Engineer: The target is a phage associated protein from Neisseria: MKTSTVVFGGFFMADNGERIQIPVLENPDIREINYFFSVSNFEKKAGVLVFRIIPEPKFGNTELTIYFEEGCYLPMIQTILEDGDIEVKNLKTENYSGKAREILGDSYPIEHTSKNISAIQNIISEFIRQKQTPAPMV

The starting nanobody is: EVQLVESGGGLVQPGGSLTLSCAASGFTFSDYIMAWYRQAPGKKRELVAGVTLSGFTLYMDSVKGRFTISRDNAKNSVYLQMNSLRAEDTAVYYCAADDGFKGGPNYWGQGTLVTVSS

Predicted starting complex, target first:
């Protein structure tokens, strides 16, 4: 049986464009992540959260990344397929409107983003605990 | 019954120091984030400092470098060392315990008054 863990990190963007590193947490407890959200004033900030599976699996999900800016969140899961290709999983949607949202200078389908911080916290909780694709993502 | 009992408040001159202590009972202390909040007259209660289960500390910007939070799980206690005190630090200081699931603390102490005045 292989033992794996999740490592949490990332950064905030300062007003001057510098990255302010978030301290690395190995094997974070969801309580610590929820606390971090509650005290960090995310709705006023921009940056990237990374939850990486260590050691990196040969196949399957490798990391959850959340881009955020001004209360808008983009969760993405990187997956290594059996043929070695990289797939990115996003929030589920039945239809694409053609509308986009800018996050950290890049444009994304609005349906892949969320303004619901509680939904993002639930995605993080499920990923940390199980390392599987959370229910609202494909 | 859950109890959080603060001590160490008082009157101090600007530039002075105080150590606040909080003794906890009635819950599994090591499972909680411990924090200090403060409330000045006419203001909302605000987070001053927190220390997580794994020992990570977070501070509001105005107290970084002056205040230090610490915890002792063997003594079920959390401390706030306050140095270089300023008039703006005058407030009632509250110990709080937060399980990370409610968007805020589960338990609060009764508070201890810190007055910074000439």
């Amino acid at each position: 049986m292989k033992t794996s863990t999740v490592v949490f990190g990332g950064f905030f963007m300062a007003d001057n464009g510098e990255r302010i590193q978030i301290p690395v947490l190995e094997n974070p407890d969801i309580r610590e992540i929820n606390y971090f959200f509650s005290v960090s004033n995310f709705e006023k900030k921009a940056g990237v959260l990374v939850f990486r599976i260590i050691p990196e699996p040969k196949f399957g999900n490798t990391e959850l990344t959340i881009y955020f800016e001004e209360g808008c969140y983009l969760p993405m899961i990187q997956t290594i397929l059996e043929d070695g290709d990289i797939e990115v999983k996003n929030l589920k949607t039945e239809n694409y409107s053609g509308k986009a949202r800018e996050i950290l200078g890049d444009s994304y389908p609005i349906e892949h983003t969320s303004k619901n911080i509680s939904a993002i916290q639930n995605i993080i909780s499920e990923f940390i605990r199980q390392k599987q694709t959370p229910a609202p993502m494909v | 019954e859950v109890q959080l009992v603060e001590s160490g408040g008082g009157l101090v001159q600007p530039g002075g120091s105080l150590t606040l202590s909080c003794a906890a009972s009635g819950f599994t202390f090591s499972d909680y984030i411990m924090a200090w909040y403060r409330q000045a007259p006419g203001k909302k209660r605000e987070l001053v400092a927190g220390v997580t289960l794994s020992g990570f500390t977070l501070y509001m910007d105005s107290v970084k470098g002056r205040f230090t939070i610490s915890r002792d799980n063997a003594k079920n206690s959390v401390y706030l060392q306050m140095n270089s005190l300023r008039a703006e630090d005058t407030a009632v200081y509250y110990c709080a315990a937060d399980d990370g699931f409610k968007g805020g603390p589960n338990y609060w102490g009764q508070g201890t008054l810190v007055t910074v005045s000439s």

How does it sit?

Analyst: All structures and outcomes here are computed predictions, not measurements. Numbering is sequential along each chain, not by an antibody scheme.

The nanobody lies against a target helix and nearby loop. In CDR1, Asp31's backbone hydrogen-bonds to target Arg31, and Ile33 meets target Tyr35. In CDR2, Thr52 and Ser54 hydrogen-bond to target Glu32, Leu53 covers target Asp29, Arg31 and Glu32, Phe56 rests on the target loop, and Leu58 touches target Tyr35. CDR3's Gly100 and Phe101 reach target Asn34 and Arg31 respectively, while framework Leu47 meets target Val39.

Engineer: What does the first step, I33V/D99A, do?

Analyst: The modelled interface deteriorates. Valine shortens the side chain against target Tyr35, and alanine replaces a CDR3 aspartate grazing target Arg31. No reliable pose emerges to show which matters.

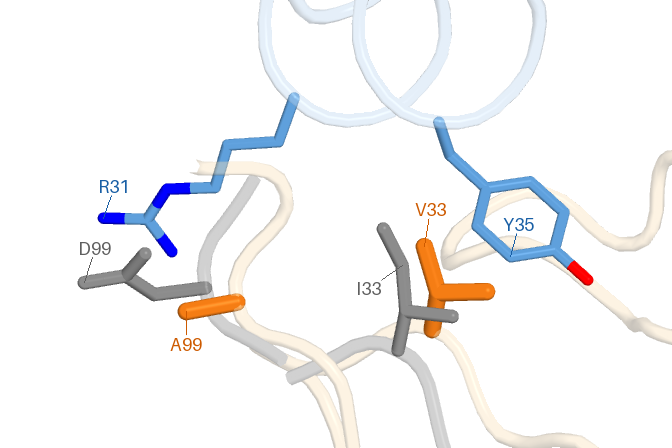
I33V/D99A near target Arg31 and Tyr35, with old side chains gray, new ones orange and target residues blue. Here and below, any dashes link polar atoms that lie close in one sampled model; only those that persist from model to model count as bonds in the text.

Engineer: And T52Y/F101Y?

Analyst: This pair makes the modelled interface deteriorate, leaving the pose uncertain. Tyrosine may be too bulky where Thr52 bonds to target Glu32, though the hydroxyl added at binder position 101, beside target Arg31, could also contribute.

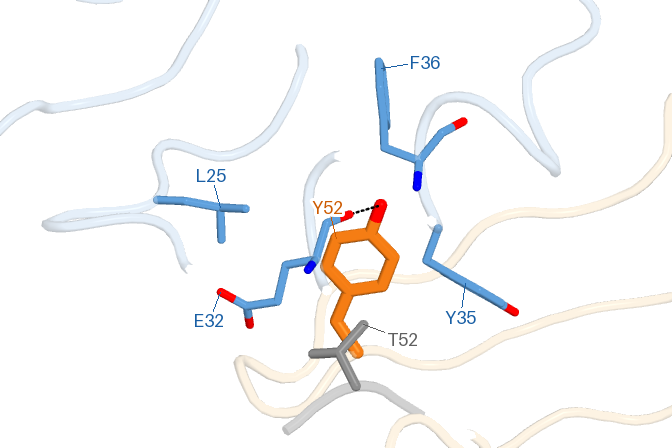
T52Y with target Leu25, Glu32, Tyr35 and Phe36.

Engineer: What about L53F/F101Y?

Analyst: The modelled interface improves, and this becomes the parent, the design that further substitutions build on. Phe53 covers the same target residues as leucine, and Tyr101 stays against target Arg31. Broader rings may suit that arginine's flat charged group, but neither substitution is isolated. The gain comes despite Ser54 and Gly100 losing their backbone hydrogen bonds to the target.

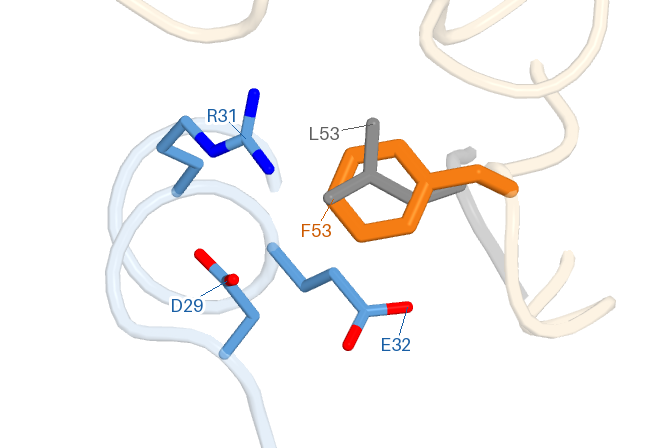
L53F beside target Asp29, Arg31 and Glu32.

Engineer: How does A35L/T52Y fare?

Analyst: The modelled interface deteriorates sharply, with no dependable placement. CDR1's Ala35 only skims target Tyr35, while Thr52 touches that ring and bonds to target Glu32. Enlarging both may crowd the helix, which fits the earlier result with Tyr52.

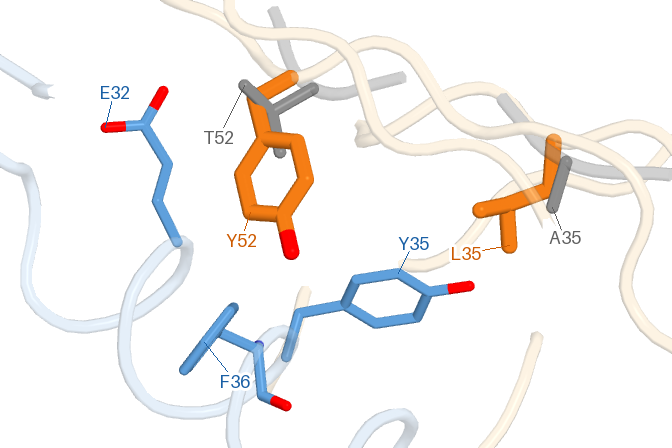
A35L/T52Y with target Glu32, Tyr35 and Phe36.

Engineer: What comes of F53V/G100R?

Analyst: A large deterioration in the modelled interface. Valine removes the ring covering target Arg31, and the new arginine brings bulk and positive charge where glycine lightly touches target Arg31 and Asn34. Repulsion is plausible, but there is no trustworthy pose to check.

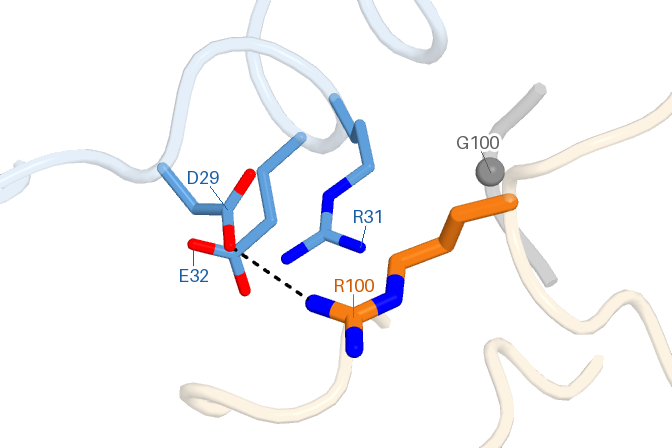
G100R with target Asp29, Arg31 and Glu32.

Engineer: And F56W/K102T?

Analyst: The modelled interface improves greatly, so both substitutions join the parent. Like Phe56, Trp56 contacts target Pro23, Leu25 and Phe36, but it trades target Ile22 for Phe8 and hydrogen-bonds to Pro23's backbone. Tryptophan's larger ring and NH donor probably suit this hydrophobic patch with its available carbonyl. CDR3's Lys102 brushes target Ser118 and Gln121, whereas Thr102 makes no lasting contact; its share of the gain is unknown.

Elsewhere, Leu58 shifts from target Val39 to Pro23, Gly100 regains its backbone bond to target Asn34, and binder Asp61 loses a salt bridge to target Lys45.

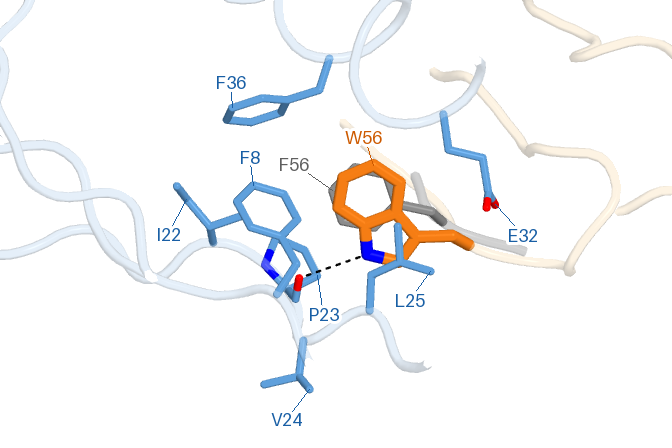
F56W among target Phe8, Ile22, Pro23, Leu25 and Phe36.

Engineer: What happens with I33M/A35Y?

Analyst: Here the modelled interface deteriorates. Met33 keeps isoleucine's contact with target Tyr35, and the binder's new tyrosine presses on that ring, which alanine hardly reaches. Binder Leu47, Gly50 and Leu58 gain contacts too, but Gly100 loses its bond to target Asn34. The contacts don't clearly explain the result.

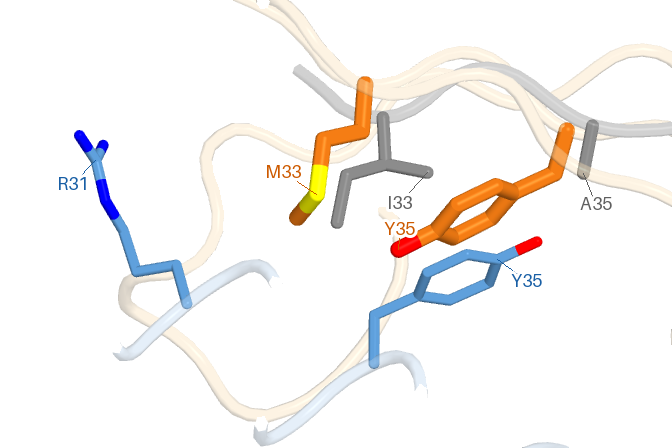
I33M/A35Y near target Arg31 and Tyr35.

Engineer: How about D31Q/F53R?

Analyst: The modelled interface deteriorates relative to the parent. Arg53 forms a salt bridge with target Asp29, but sits near the like charge of target Arg31 and gives up phenylalanine's contact with target Glu32. Binder Gln31 also lacks aspartate's backbone bond to target Arg31. These costs may outweigh the bridge.

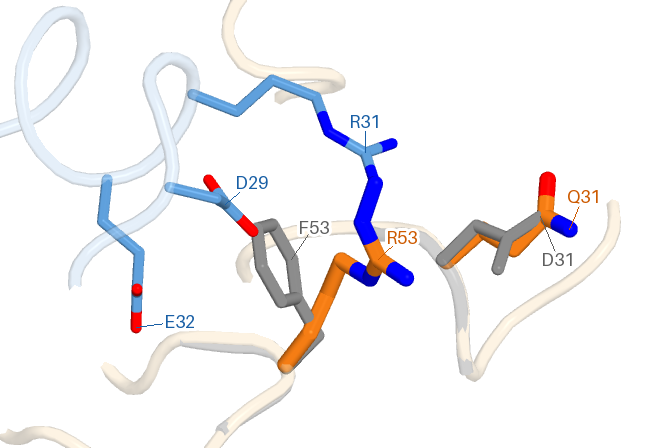
D31Q/F53R beside target Asp29, Arg31 and Glu32.

Engineer: And F53Y/D98N?

Analyst: With these, the modelled interface deteriorates. Tyr53 keeps the ring's contacts and adds a hydrogen bond to target Asp29, while binder Asp99 gains a backbone bond to target Arg31. CDR3's Asn98, like the aspartate before it, scarcely meets target Tyr35. Nothing in these contacts accounts for the decline.

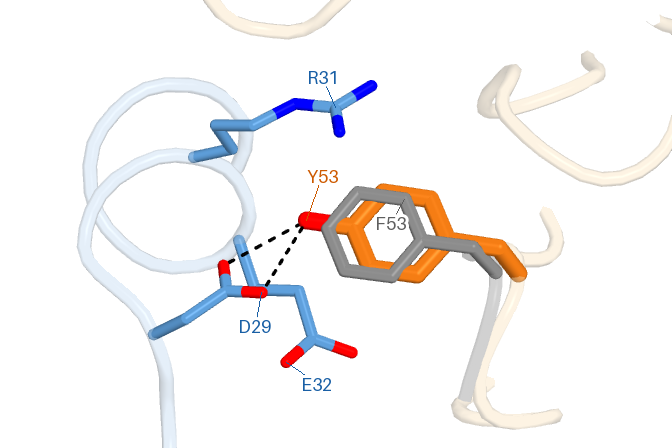
F53Y with target Asp29, Arg31 and Glu32.

Engineer: What does S54P/L58V give?

Analyst: The modelled interface deteriorates severely, and the nanobody cannot be placed reliably. Proline lacks the hydroxyl that bonds to target Glu32 and may distort CDR2. Valine has less reach than Leu58, which spans target Pro23, Tyr35 and Phe36.

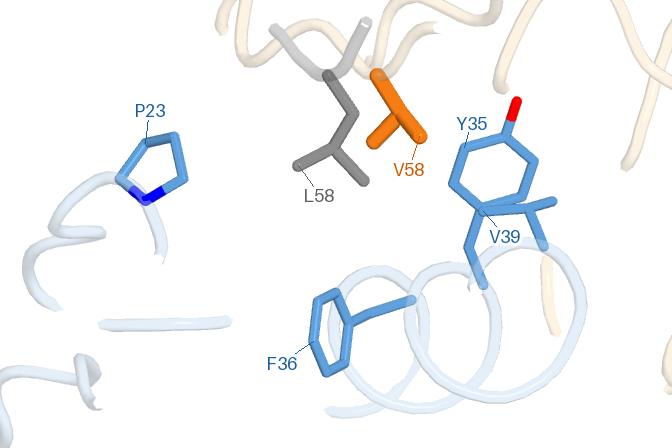
L58V among target Pro23, Tyr35, Phe36 and Val39.

Engineer: What about F53E/W56Y?

Analyst: That step brings a steep deterioration of the modelled interface, without a settled pose. Glu53 would put an acid beside target Asp29 and Glu32. Tyr56 remains aromatic, but may not reproduce tryptophan's fit or its bond to target Pro23.

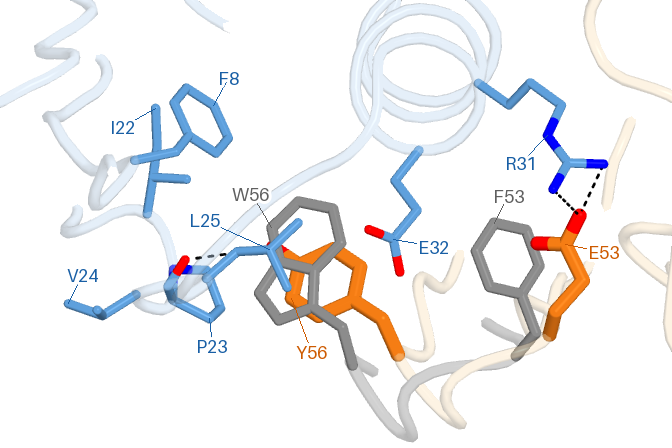
F53E/W56Y with target Phe8, Pro23, Leu25, Arg31 and Glu32.

Engineer: And L58V/G100D?

Analyst: The modelled interface deteriorates markedly. Val58 keeps target Tyr35 but loses Pro23 and Phe36, and binder Thr52 comes off that tyrosine. Asp100 lies against target Arg31, Asn34 and Tyr35, exchanging glycine's bond to Asn34 for one to Tyr35's backbone. Lost hydrophobic contact may be the cost, consistent with both Val58 variants.

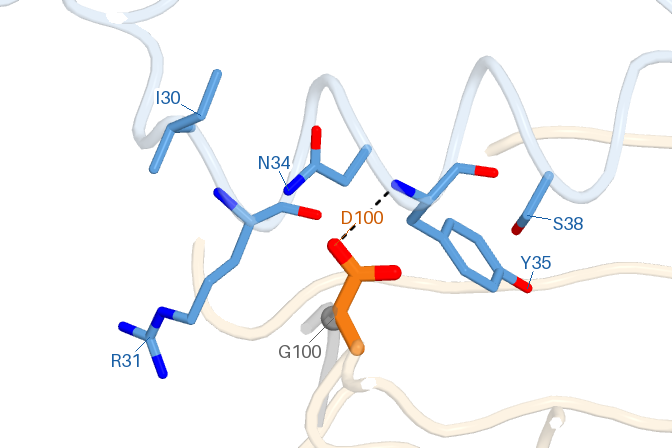
G100D near target Arg31, Asn34, Tyr35 and Ser38.

Engineer: How does G50M/S54M turn out?

Analyst: The modelled interface deteriorates by a wide margin. In CDR2, Met50 leans on target Tyr35, which glycine only grazes. Binder Tyr37 and Asp98 also engage that ring, while Thr52 and Leu58 lose it. Met54 touches target Glu32 without serine's hydrogen bond. Either the rearrangement or the missing bond could be responsible.

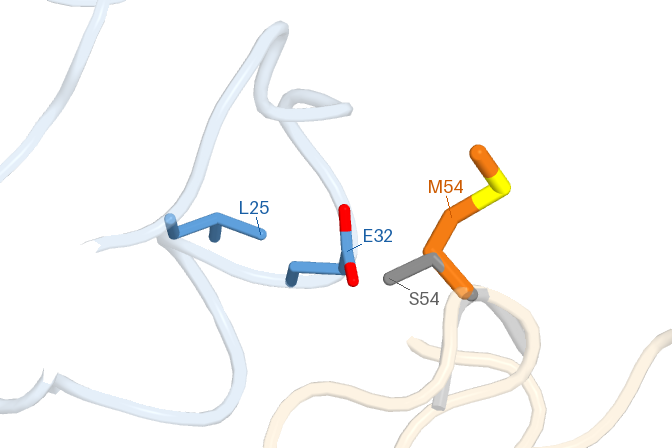
S54M beside target Leu25 and Glu32.

Engineer: What follows from F53N/Y101H?

Analyst: A major deterioration of the modelled interface. Asn53 holds none of phenylalanine's contacts, while His101, like tyrosine, stays against target Arg31. That suggests the lost ring at binder position 53 matters, though histidine may contribute.

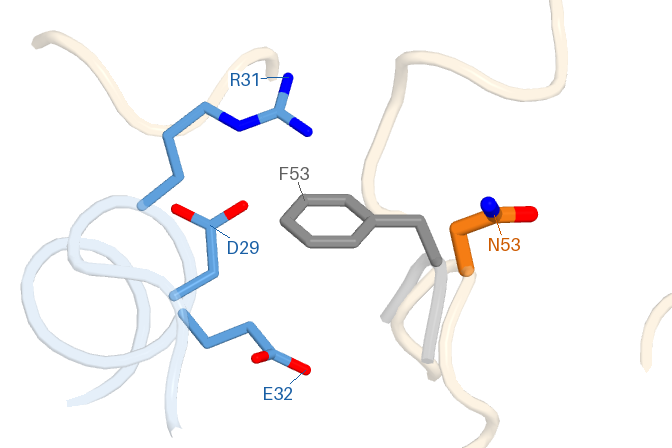
F53N with target Asp29, Arg31 and Glu32.

Engineer: And W56N/T57P?

Analyst: The modelled interface deteriorates heavily, and no convincing pose remains. Asparagine is probably too small and polar for tryptophan's hydrophobic patch. Thr57 has only glancing contact with target Pro23, but proline there could reshape CDR2.

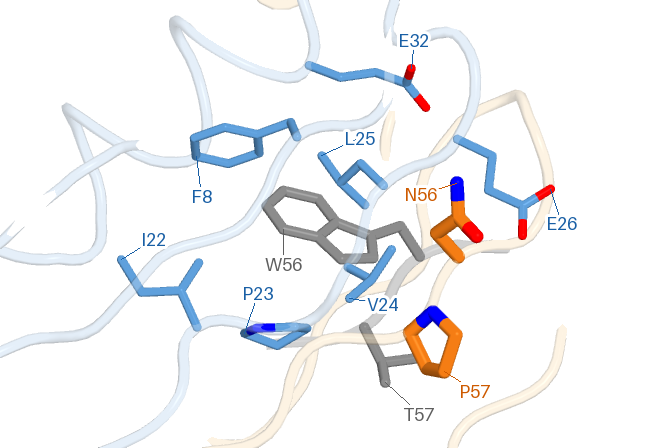
W56N/T57P near target Phe8, Ile22, Pro23 and Leu25.

Engineer: What about F53R/W56R?

Analyst: The modelled interface deteriorates greatly, with its geometry unresolved. Both rings give way to positive charges, one likely near target Arg31 and the other facing the hydrophobic patch, and neither setting seems suitable.

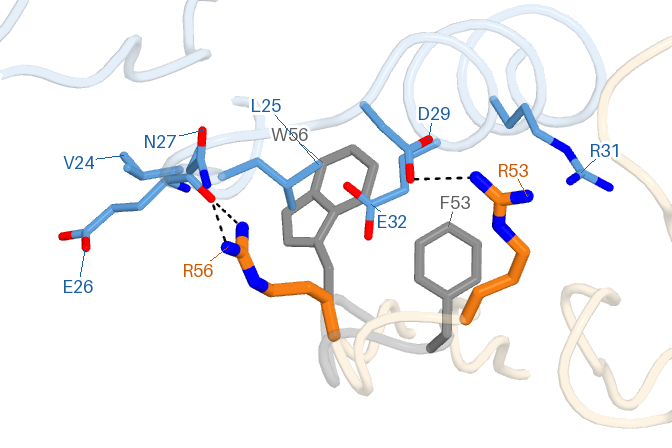
F53R/W56R with target Leu25, Asp29, Arg31 and Glu32.

Engineer: Which design comes out best?

Analyst: The one carrying L53F/F56W/Y101 and Thr102, written against the start as L53F/F56W/F101Y/K102T. Its interface is confidently predicted and greatly improved: EVQLVESGGGLVQPGGSLTLSCAASGFTFSDYIMAWYRQAPGKKRELVAGVTFSGWTLYMDSVKGRFTISRDNAKNSVYLQMNSLRAEDTAVYYCAADDGYTGGPNYWGQGTLVTVSS

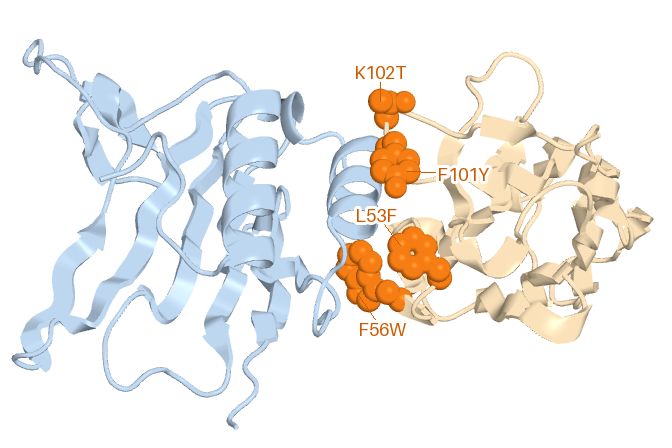
The final complex, with the target pale blue, the binder pale orange and the substituted side chains as orange spheres.

Engineer: So what does this target want from a binder?

Analyst: The predictions favor an interface led by CDR2: tryptophan at 56 for the hydrophobic patch and backbone of target Pro23, phenylalanine at 53 across target Asp29, Arg31 and Glu32, and leucine at 58 spanning target Pro23, Tyr35 and Phe36. Small hydroxyl side chains at binder positions 52 and 54 suit target Glu32. Around these, the favored design has Ile33 against target Tyr35, Gly100 bonding to target Asn34, and Asp31 and Tyr101 at target Arg31.

They disfavor charged or smaller residues at binder positions 53 and 56, a shorter side chain at 58, proline at 54 or 57, and extra bulk at 35, 50, 52 or 100. Since the substitutions come in pairs, each preference is an inference, and added contacts alone do not ensure better predicted binding.